Q: A phenylalanine sits on a loop of this ACB domain-containing protein, at the site our minibinder covers. How do the two proteins meet?

Target: MSAEAKFNKAVSIVGSLPKDGPVQPTQDDQLTFYGLYKQATVGDVTSKRPGMFDLAGKYKWDAWNKNQGMSKEDAQQAYVDALLEILKKHEDEGDSAQYIEQIQNA

Starting binder: SMIEAQIRALEDLIRQFEDVIDEVEEKQPILLPAVKETVEEYKELLEAFRRSKETGEKIYTAEERQELLRKIRKVLRELRELLASQ

Folding the sequences together gives this model.
Amino acid sequence: MSAEAKFNKAVSIVGSLPKDGPVQPTQDDQLTFYGLYKQATVGDVTSKRPGMFDLAGKYKWDAWNKNQGMSKEDAQQAYVDALLEILKKHEDEGDSAQYIEQIQNA
Amino acid sequence: SMIEAQIRALEDLIRQFEDVIDEVEEKQPILLPAVKETVEEYKELLEAFRRSKETGEKIYTAEERQELLRKIRKVLRELRELLASQ
Repeated sequence: MSAEAKFNKAVSIVGSLPKDGPVQPTQDDQLTFYGLYKQATVGDVTSKRPGMFDLAGKYKWDAWNKNQGMSKEDAQQAYVDALLEILKKHEDEGDSAQYIEQIQNA
Repeated sequence: SMIEAQIRALEDLIRQFEDVIDEVEEKQPILLPAVKETVEEYKELLEAFRRSKETGEKIYTAEERQELLRKIRKVLRELRELLASQ
């Protein structure tokens, strides 16, 4: 129903994933979540791309910037879809089926 | 000379960045464009150091060159730490 409600649930789930559980987002996944989170909560990036001494800033900026033009609602849905894709790969493990249901019913 | 040592240090740092590019591509491909661009920026800096040595033009002081090298070492350390956490 509400993209924002599902988004808030998804963010909560990502932040609460057990470190010893079967679902371990890669660093690429985490960067994708970061970029979509920024697009969903702030909108388009407006700062300049960081320079040669801030490599972490460069790739965080790039992850955010690739969502340029996406509405906040669409970014919320994209975040949810990204998490669901990961959870569905592990649907028979840990709490993944429970998380999918929580997102779908949010 | 100081600048010759600083040029060799920067050359070595650039080689170290290039050595990790395959690991970035394997472990963290989303980072690869940013890493490659940053390496190219360091190569431009290297050319500025080389021109300063060859022409006598003082683009950076010795202290400024040393600070630039320190910052680049920090970036490399941070990248290696990120890759090691995989």

A: The binder's third helix surrounds that residue, Phe53. Its second helix lies along the target's Met52, Leu55 and Tyr59 and offers acidic side chains to Arg49 and Lys58. All structures and binding outcomes here are computed, not measured.

Q: What does V75M do? The binder's Val75, on helix 3, rests against the target's Phe53 and Leu55.

A: It is predicted to impair binding relative to the parent, meaning the best design so far. Methionine keeps both contacts and reaches the target's Asp54, but may be too long for this space.

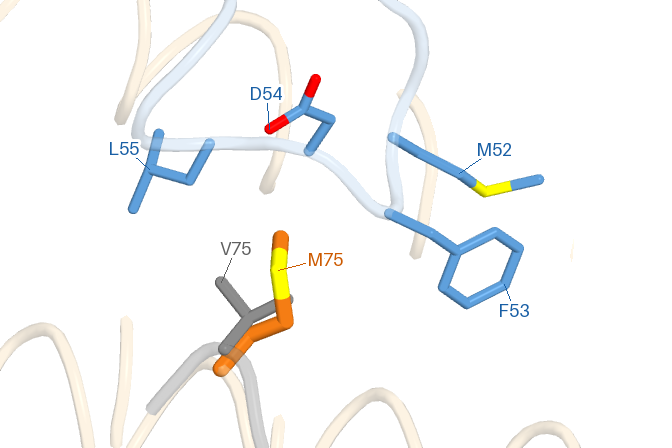
V75M beside target Phe53, Asp54 and Leu55, with the old side chain gray, the new one orange and target residues blue. These views use one predicted model apiece and draw its polar contacts as dashes; the discussion ignores those that don't recur across predictions.

Q: And E41W with L79V? Glu41 on helix 2 touches the target's Met52 and forms a salt bridge with Lys58, while Leu79 on helix 3 meets Leu55.

A: This mutant scores below the parent. Both nonpolar contacts persist, and the binder's Tyr42 now touches Phe53, but the salt bridge disappears. That loss is a plausible cause, though the two mutations aren't separated.

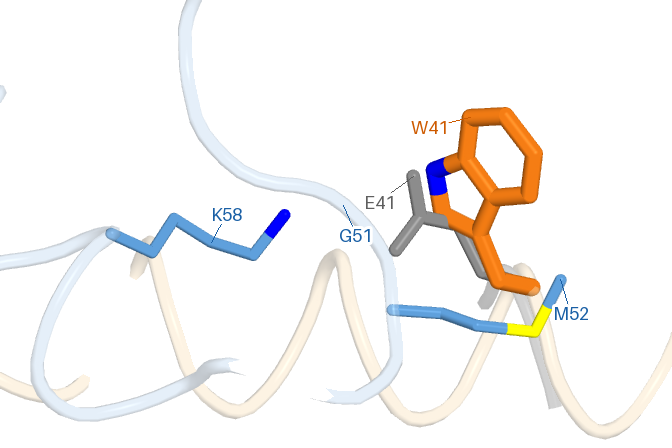
E41W with target Gly51, Met52 and Lys58.

Q: Ile72 on helix 3 leans on the target's Phe53. What about I72L?

A: Predicted binding is essentially unchanged, so the parent stays. Leucine, similar in size and greasiness, still meets the ring. Elsewhere, the binder's Glu37 loses its bridge to Lys58.

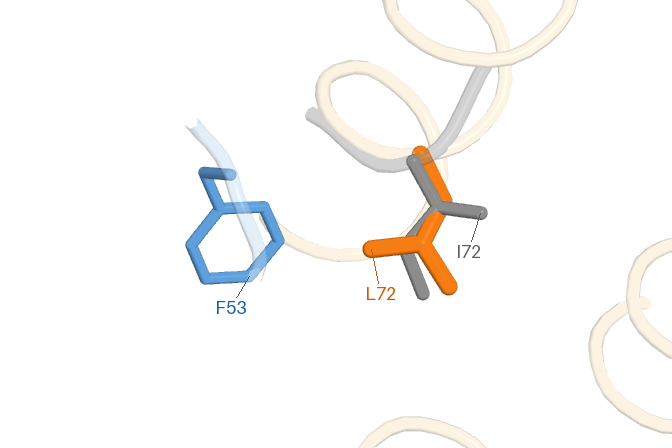
I72L next to target Phe53.

Q: Early in helix 2, Ile30 contacts the target's Asp28 and Leu31. How does I30M fare?

A: It is predicted to improve binding and becomes the parent. Met30 keeps both contacts, and its backbone hydrogen-bonds to Asp28. A flexible, unbranched side chain may let this end of the helix settle more comfortably.

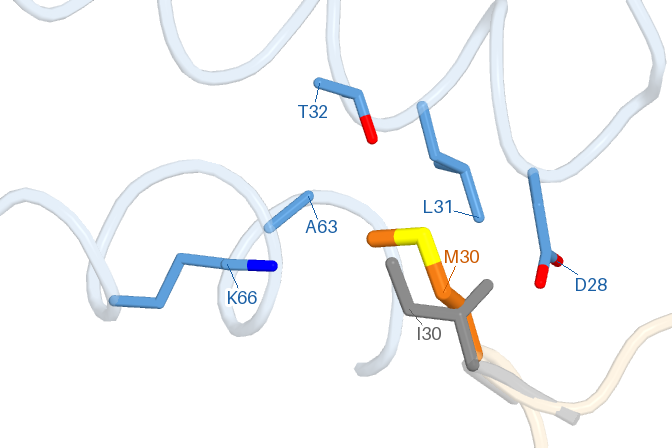
I30M among target Asp28, Leu31, Thr32, Ala63 and Lys66.

Q: What of E41I, at the glutamate that meets the target's Met52 and Lys58?

A: The mutant is predicted to bind far more weakly. Isoleucine touches Met52 but cannot pair with Lys58, and the binder's Thr38 loses its hold on both. The missing charge probably hurts, perhaps compounded by branching close to the backbone.

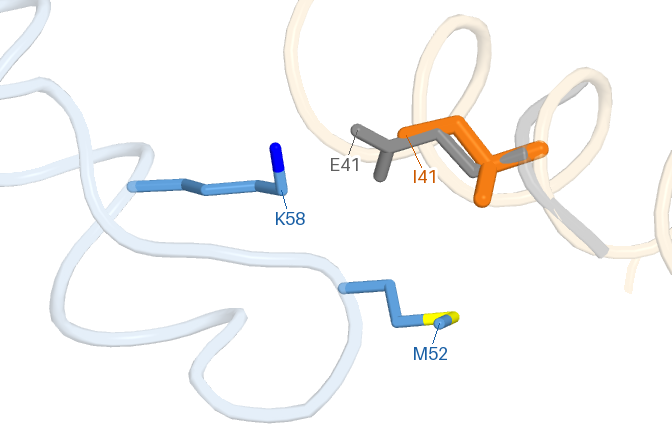
E41I with target Met52 and Lys58.

Q: Lys71 on helix 3 lies against the target's Phe53. Does K71M matter?

A: It scores about level with the parent and isn't kept. Methionine still covers the ring, presumably as lysine's carbon chain does. The binder's Thr38 loses the same contacts again, so that loss alone seems not to explain E41I.

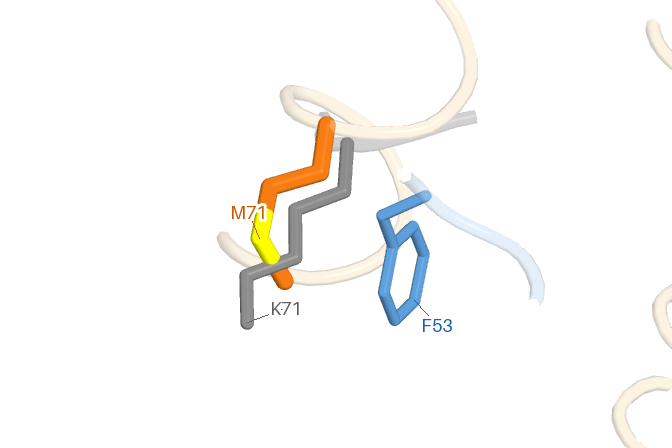
K71M beside target Phe53.

Q: Suppose E41F puts a ring where glutamate engages the target's Met52 and Lys58?

A: That is computed to be unfavorable. Phenylalanine retains Met52, but the salt bridge and those Thr38 contacts go. Nonpolar contact apparently cannot replace the charge pair.

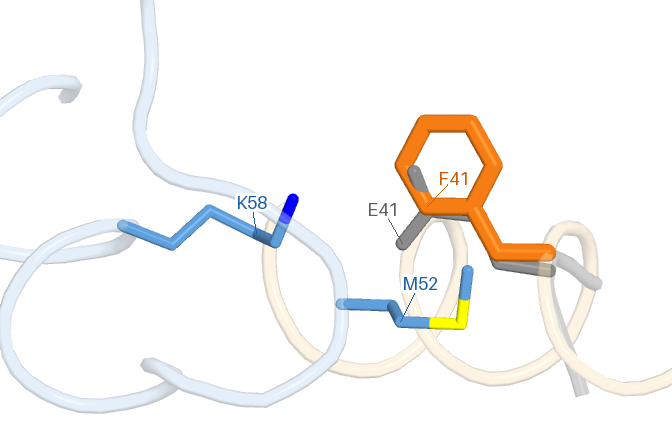
E41F near target Met52 and Lys58.

Q: How about L31F with Y42V? On helix 2, the binder's Leu31 touches the target's Tyr59, and Tyr42 lies against Met52, hydrogen-bonding to its backbone.

A: Together they are predicted to destabilize the complex. Phe31 adds contact with the target's own Leu31, but Val42 loses the hydrogen bond and hardly reaches Met52, and Thr38's contacts drop away. Losing the tyrosine may be responsible, though Phe31 could contribute.

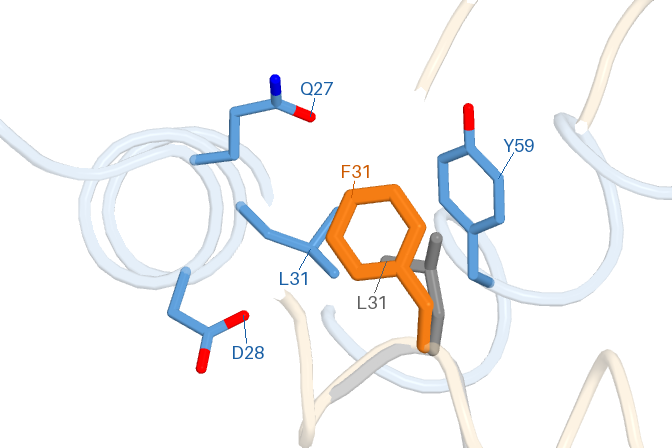
L31F among target Gln27, Asp28, Leu31 and Tyr59.

Q: Leu68 on helix 3 also borders the target's Phe53. What does L68F give?

A: No appreciable change is predicted, and leucine stays. The two rings touch, but the extra bulk seems to add nothing.

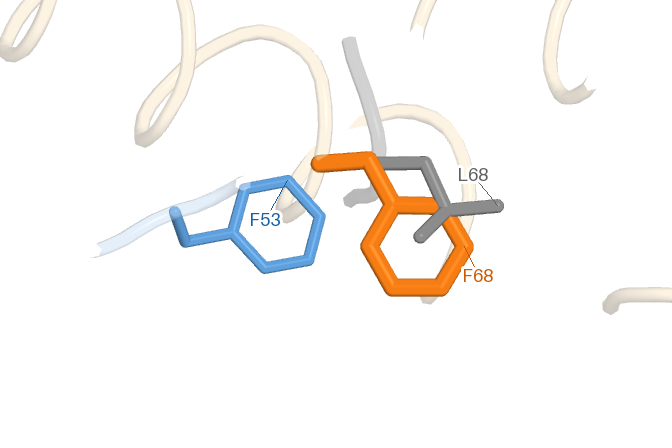
L68F alongside target Phe53.

Q: And T38V? Thr38 on helix 2 contacts the target's Met52 and hydrogen-bonds to Lys58.

A: It is computed to be roughly neutral, so the parent stands. Valine lacks the hydroxyl but nestles against Met52, Leu55 and Lys58. Either the hydrogen bond is worth little or the new contacts offset it.

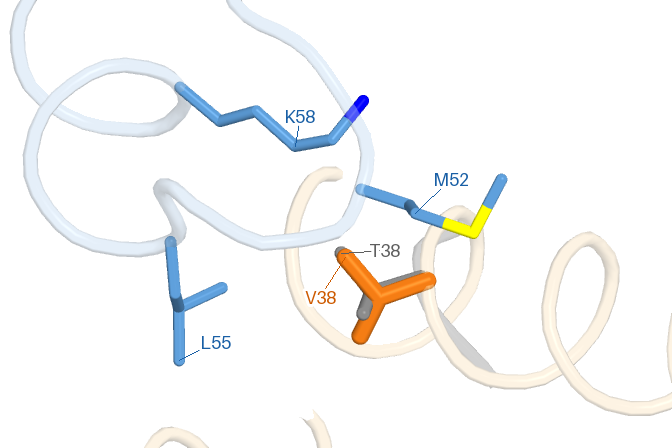
T38V with target Met52, Leu55 and Lys58.

Q: One turn away, Ala34 sits against the target's Lys58 and Tyr59. What happens with A34D?

A: Binding is predicted to weaken. Aspartate keeps those contacts and gains a salt bridge to the target's Arg49, yet also lies near its Asp62. Repulsion, or the cost of partly burying a charge, may outweigh the new pair.

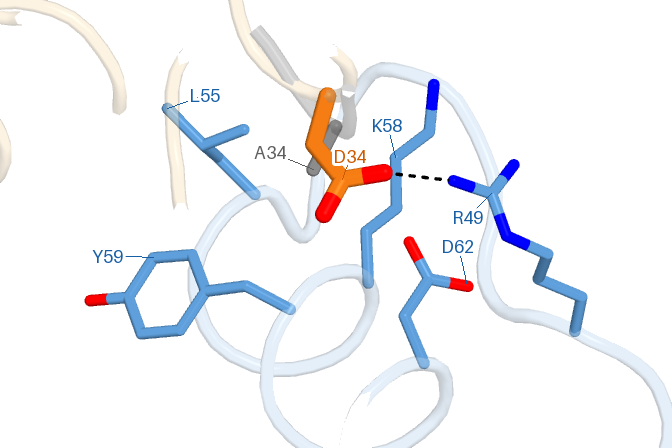
A34D amid target Arg49, Lys58, Tyr59 and Asp62.

Q: What about M30I with E37D? Met30 contacts the target's Asp28 and Leu31, and Glu37 on helix 2 bridges to Arg49 and Lys58.

A: The pair scores about the same as the parent and isn't adopted. Asp37 pairs only with Arg49. Ile30 retains methionine's contacts, including the backbone hydrogen bond, so that bond doesn't require methionine. The mutations might have opposing effects.

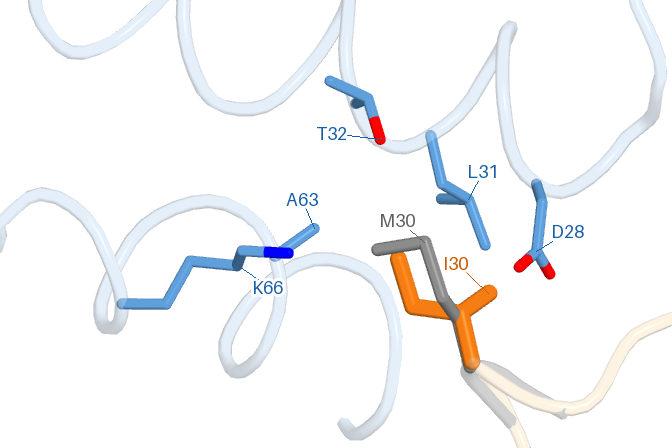
M30I among target Asp28, Leu31, Thr32, Ala63 and Lys66.

Q: And E37D with L68Q, changing that same bridging glutamate and the leucine beside the target's Phe53?

A: This mutant is predicted to bind more tightly, and both mutations carry forward. Asp37 keeps the Arg49 bridge, Gln68 still touches Phe53, and Lys58 loses its links to binder positions 37 and 38. The contacts don't explain the gain, and neither mutation can take sole credit.

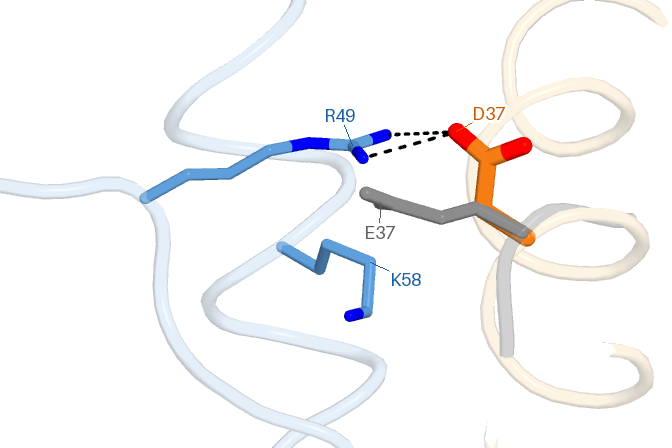
E37D with target Arg49 and Lys58.

Q: What do P33I and D37I do together? Pro33 on helix 2 only grazes the target's Arg49, the partner of Asp37.

A: They are predicted to impair binding. Ile33 just brushes the target's Asp62, and Ile37 touches Arg49 without pairing with its charge. The binder's Thr38 trades its Met52 contact for the Lys58 hydrogen bond. The lost salt bridge is the likeliest, though unisolated, cause.

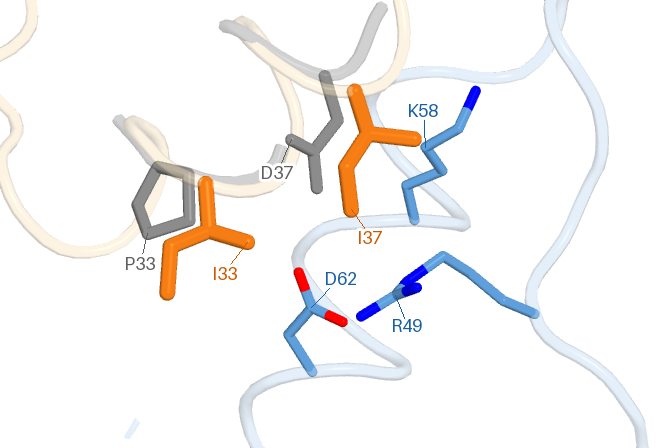
D37I and P33I near target Arg49, Lys58 and Asp62.

Q: Val35 on helix 2 rests on the target's Leu55, while Asp37 pairs with Arg49. How does V35F with D37E compare?

A: It scores below the parent. Glu37 bridges to both Arg49 and Lys58, and Thr38 regains its hydrogen bond, but Phe35 scarcely contacts Leu55. The ring may fit poorly, or the longer acid may suit less well.

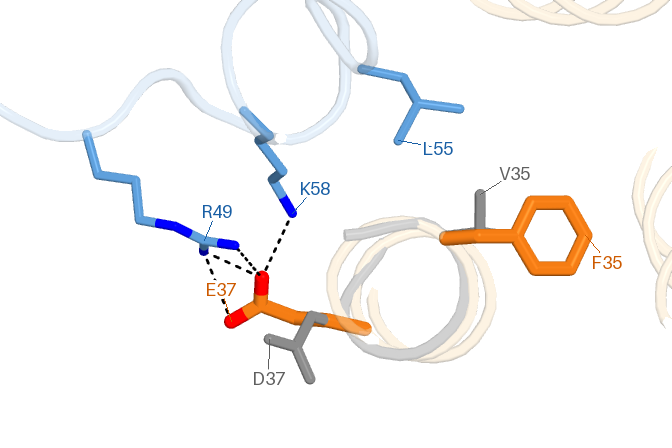
D37E and V35F with target Arg49, Leu55 and Lys58.

Q: And E41H with L82F? Glu41 engages the target's Met52 and Lys58, while Leu82 on helix 3 only skims Gln27 and Tyr59.

A: The combination is computed to be unfavorable. His41 keeps Met52 but loses the salt bridge, and Phe82 lies against Gln27. The binder's Asp37 picks up Lys58, and its Gln28 hydrogen-bonds to the backbone of target Asp28. These gains may not make up for Glu41, though Phe82's share is unknown.

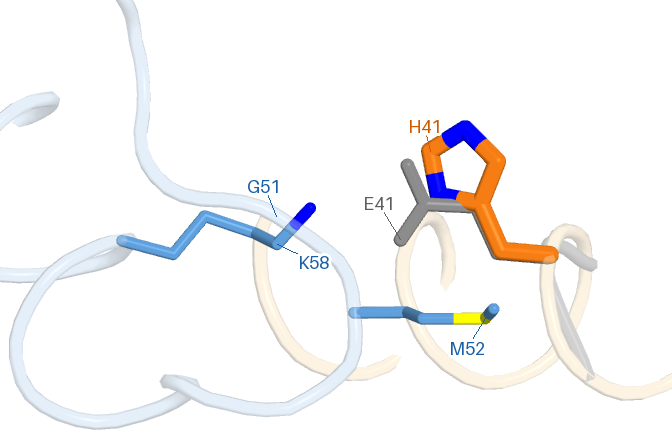
E41H beside target Gly51, Met52 and Lys58.

Q: Leu79 contacts the target's Leu55. What does L79I change?

A: Predicted binding stays much the same, and leucine remains. Isoleucine meets Leu55 too, suggesting that either shape serves.

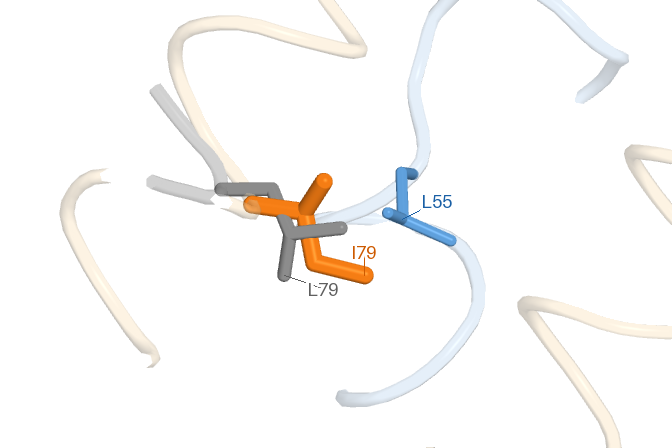
L79I next to target Leu55.

Q: The binder's Leu31 lies against the target's Tyr59. What does L31I change?

A: It is predicted to stabilize the complex and is kept. Isoleucine touches the same tyrosine, so the contacts offer no clear reason, though its shape may fit the ring better.

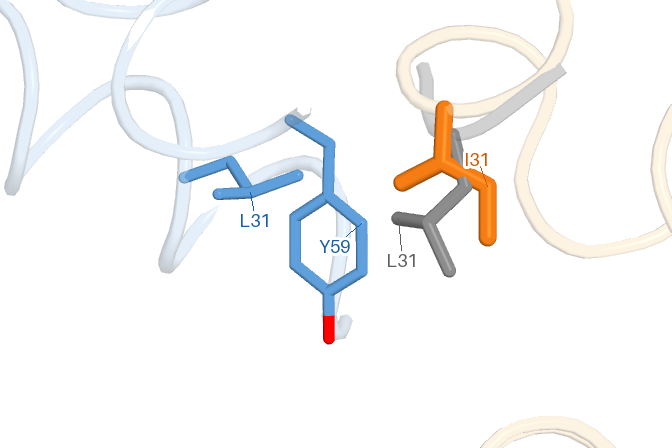
L31I with target Leu31 and Tyr59.

Q: Which design comes out best overall?

A: The one carrying I30M, L31I, E37D and L68Q. It scores far above the start, and its interface is modelled with confidence.

Its sequence: SMIEAQIRALEDLIRQFEDVIDEVEEKQPMILPAVKDTVEEYKELLEAFRRSKETGEKIYTAEERQEQLRKIRKVLRELRELLASQ

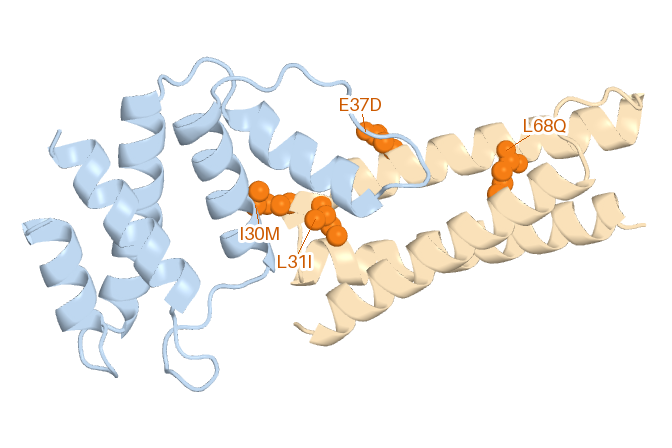
The final complex, with the target pale blue, the binder pale orange and side chains that differ from the start as orange spheres.

Q: So what does this target want from a binder?

A: The predictions favor two well-placed acids on helix 2: Glu41 facing the target's Lys58, and Asp37 facing Arg49. Every mutant replacing Glu41 is predicted to bind more weakly. Beside it, the binder's Tyr42 hydrogen-bonds to the backbone of Met52 and seems worth keeping.

They also favor modestly sized nonpolar side chains: Met30 against the target's Asp28 and Leu31, Ile31 and Ala34 against Tyr59, Val35 and Leu79 against Leu55, and Val75 against both Leu55 and Phe53. Binder positions 68, 71 and 72 complete the surround of Phe53 and tolerate some variation, including glutamine at 68.

What they disfavor is removing either acid, adding one at position 34 near the target's Asp62, and extra bulk at 75 or possibly 35. An added contact or salt bridge does not by itself mean tighter predicted binding.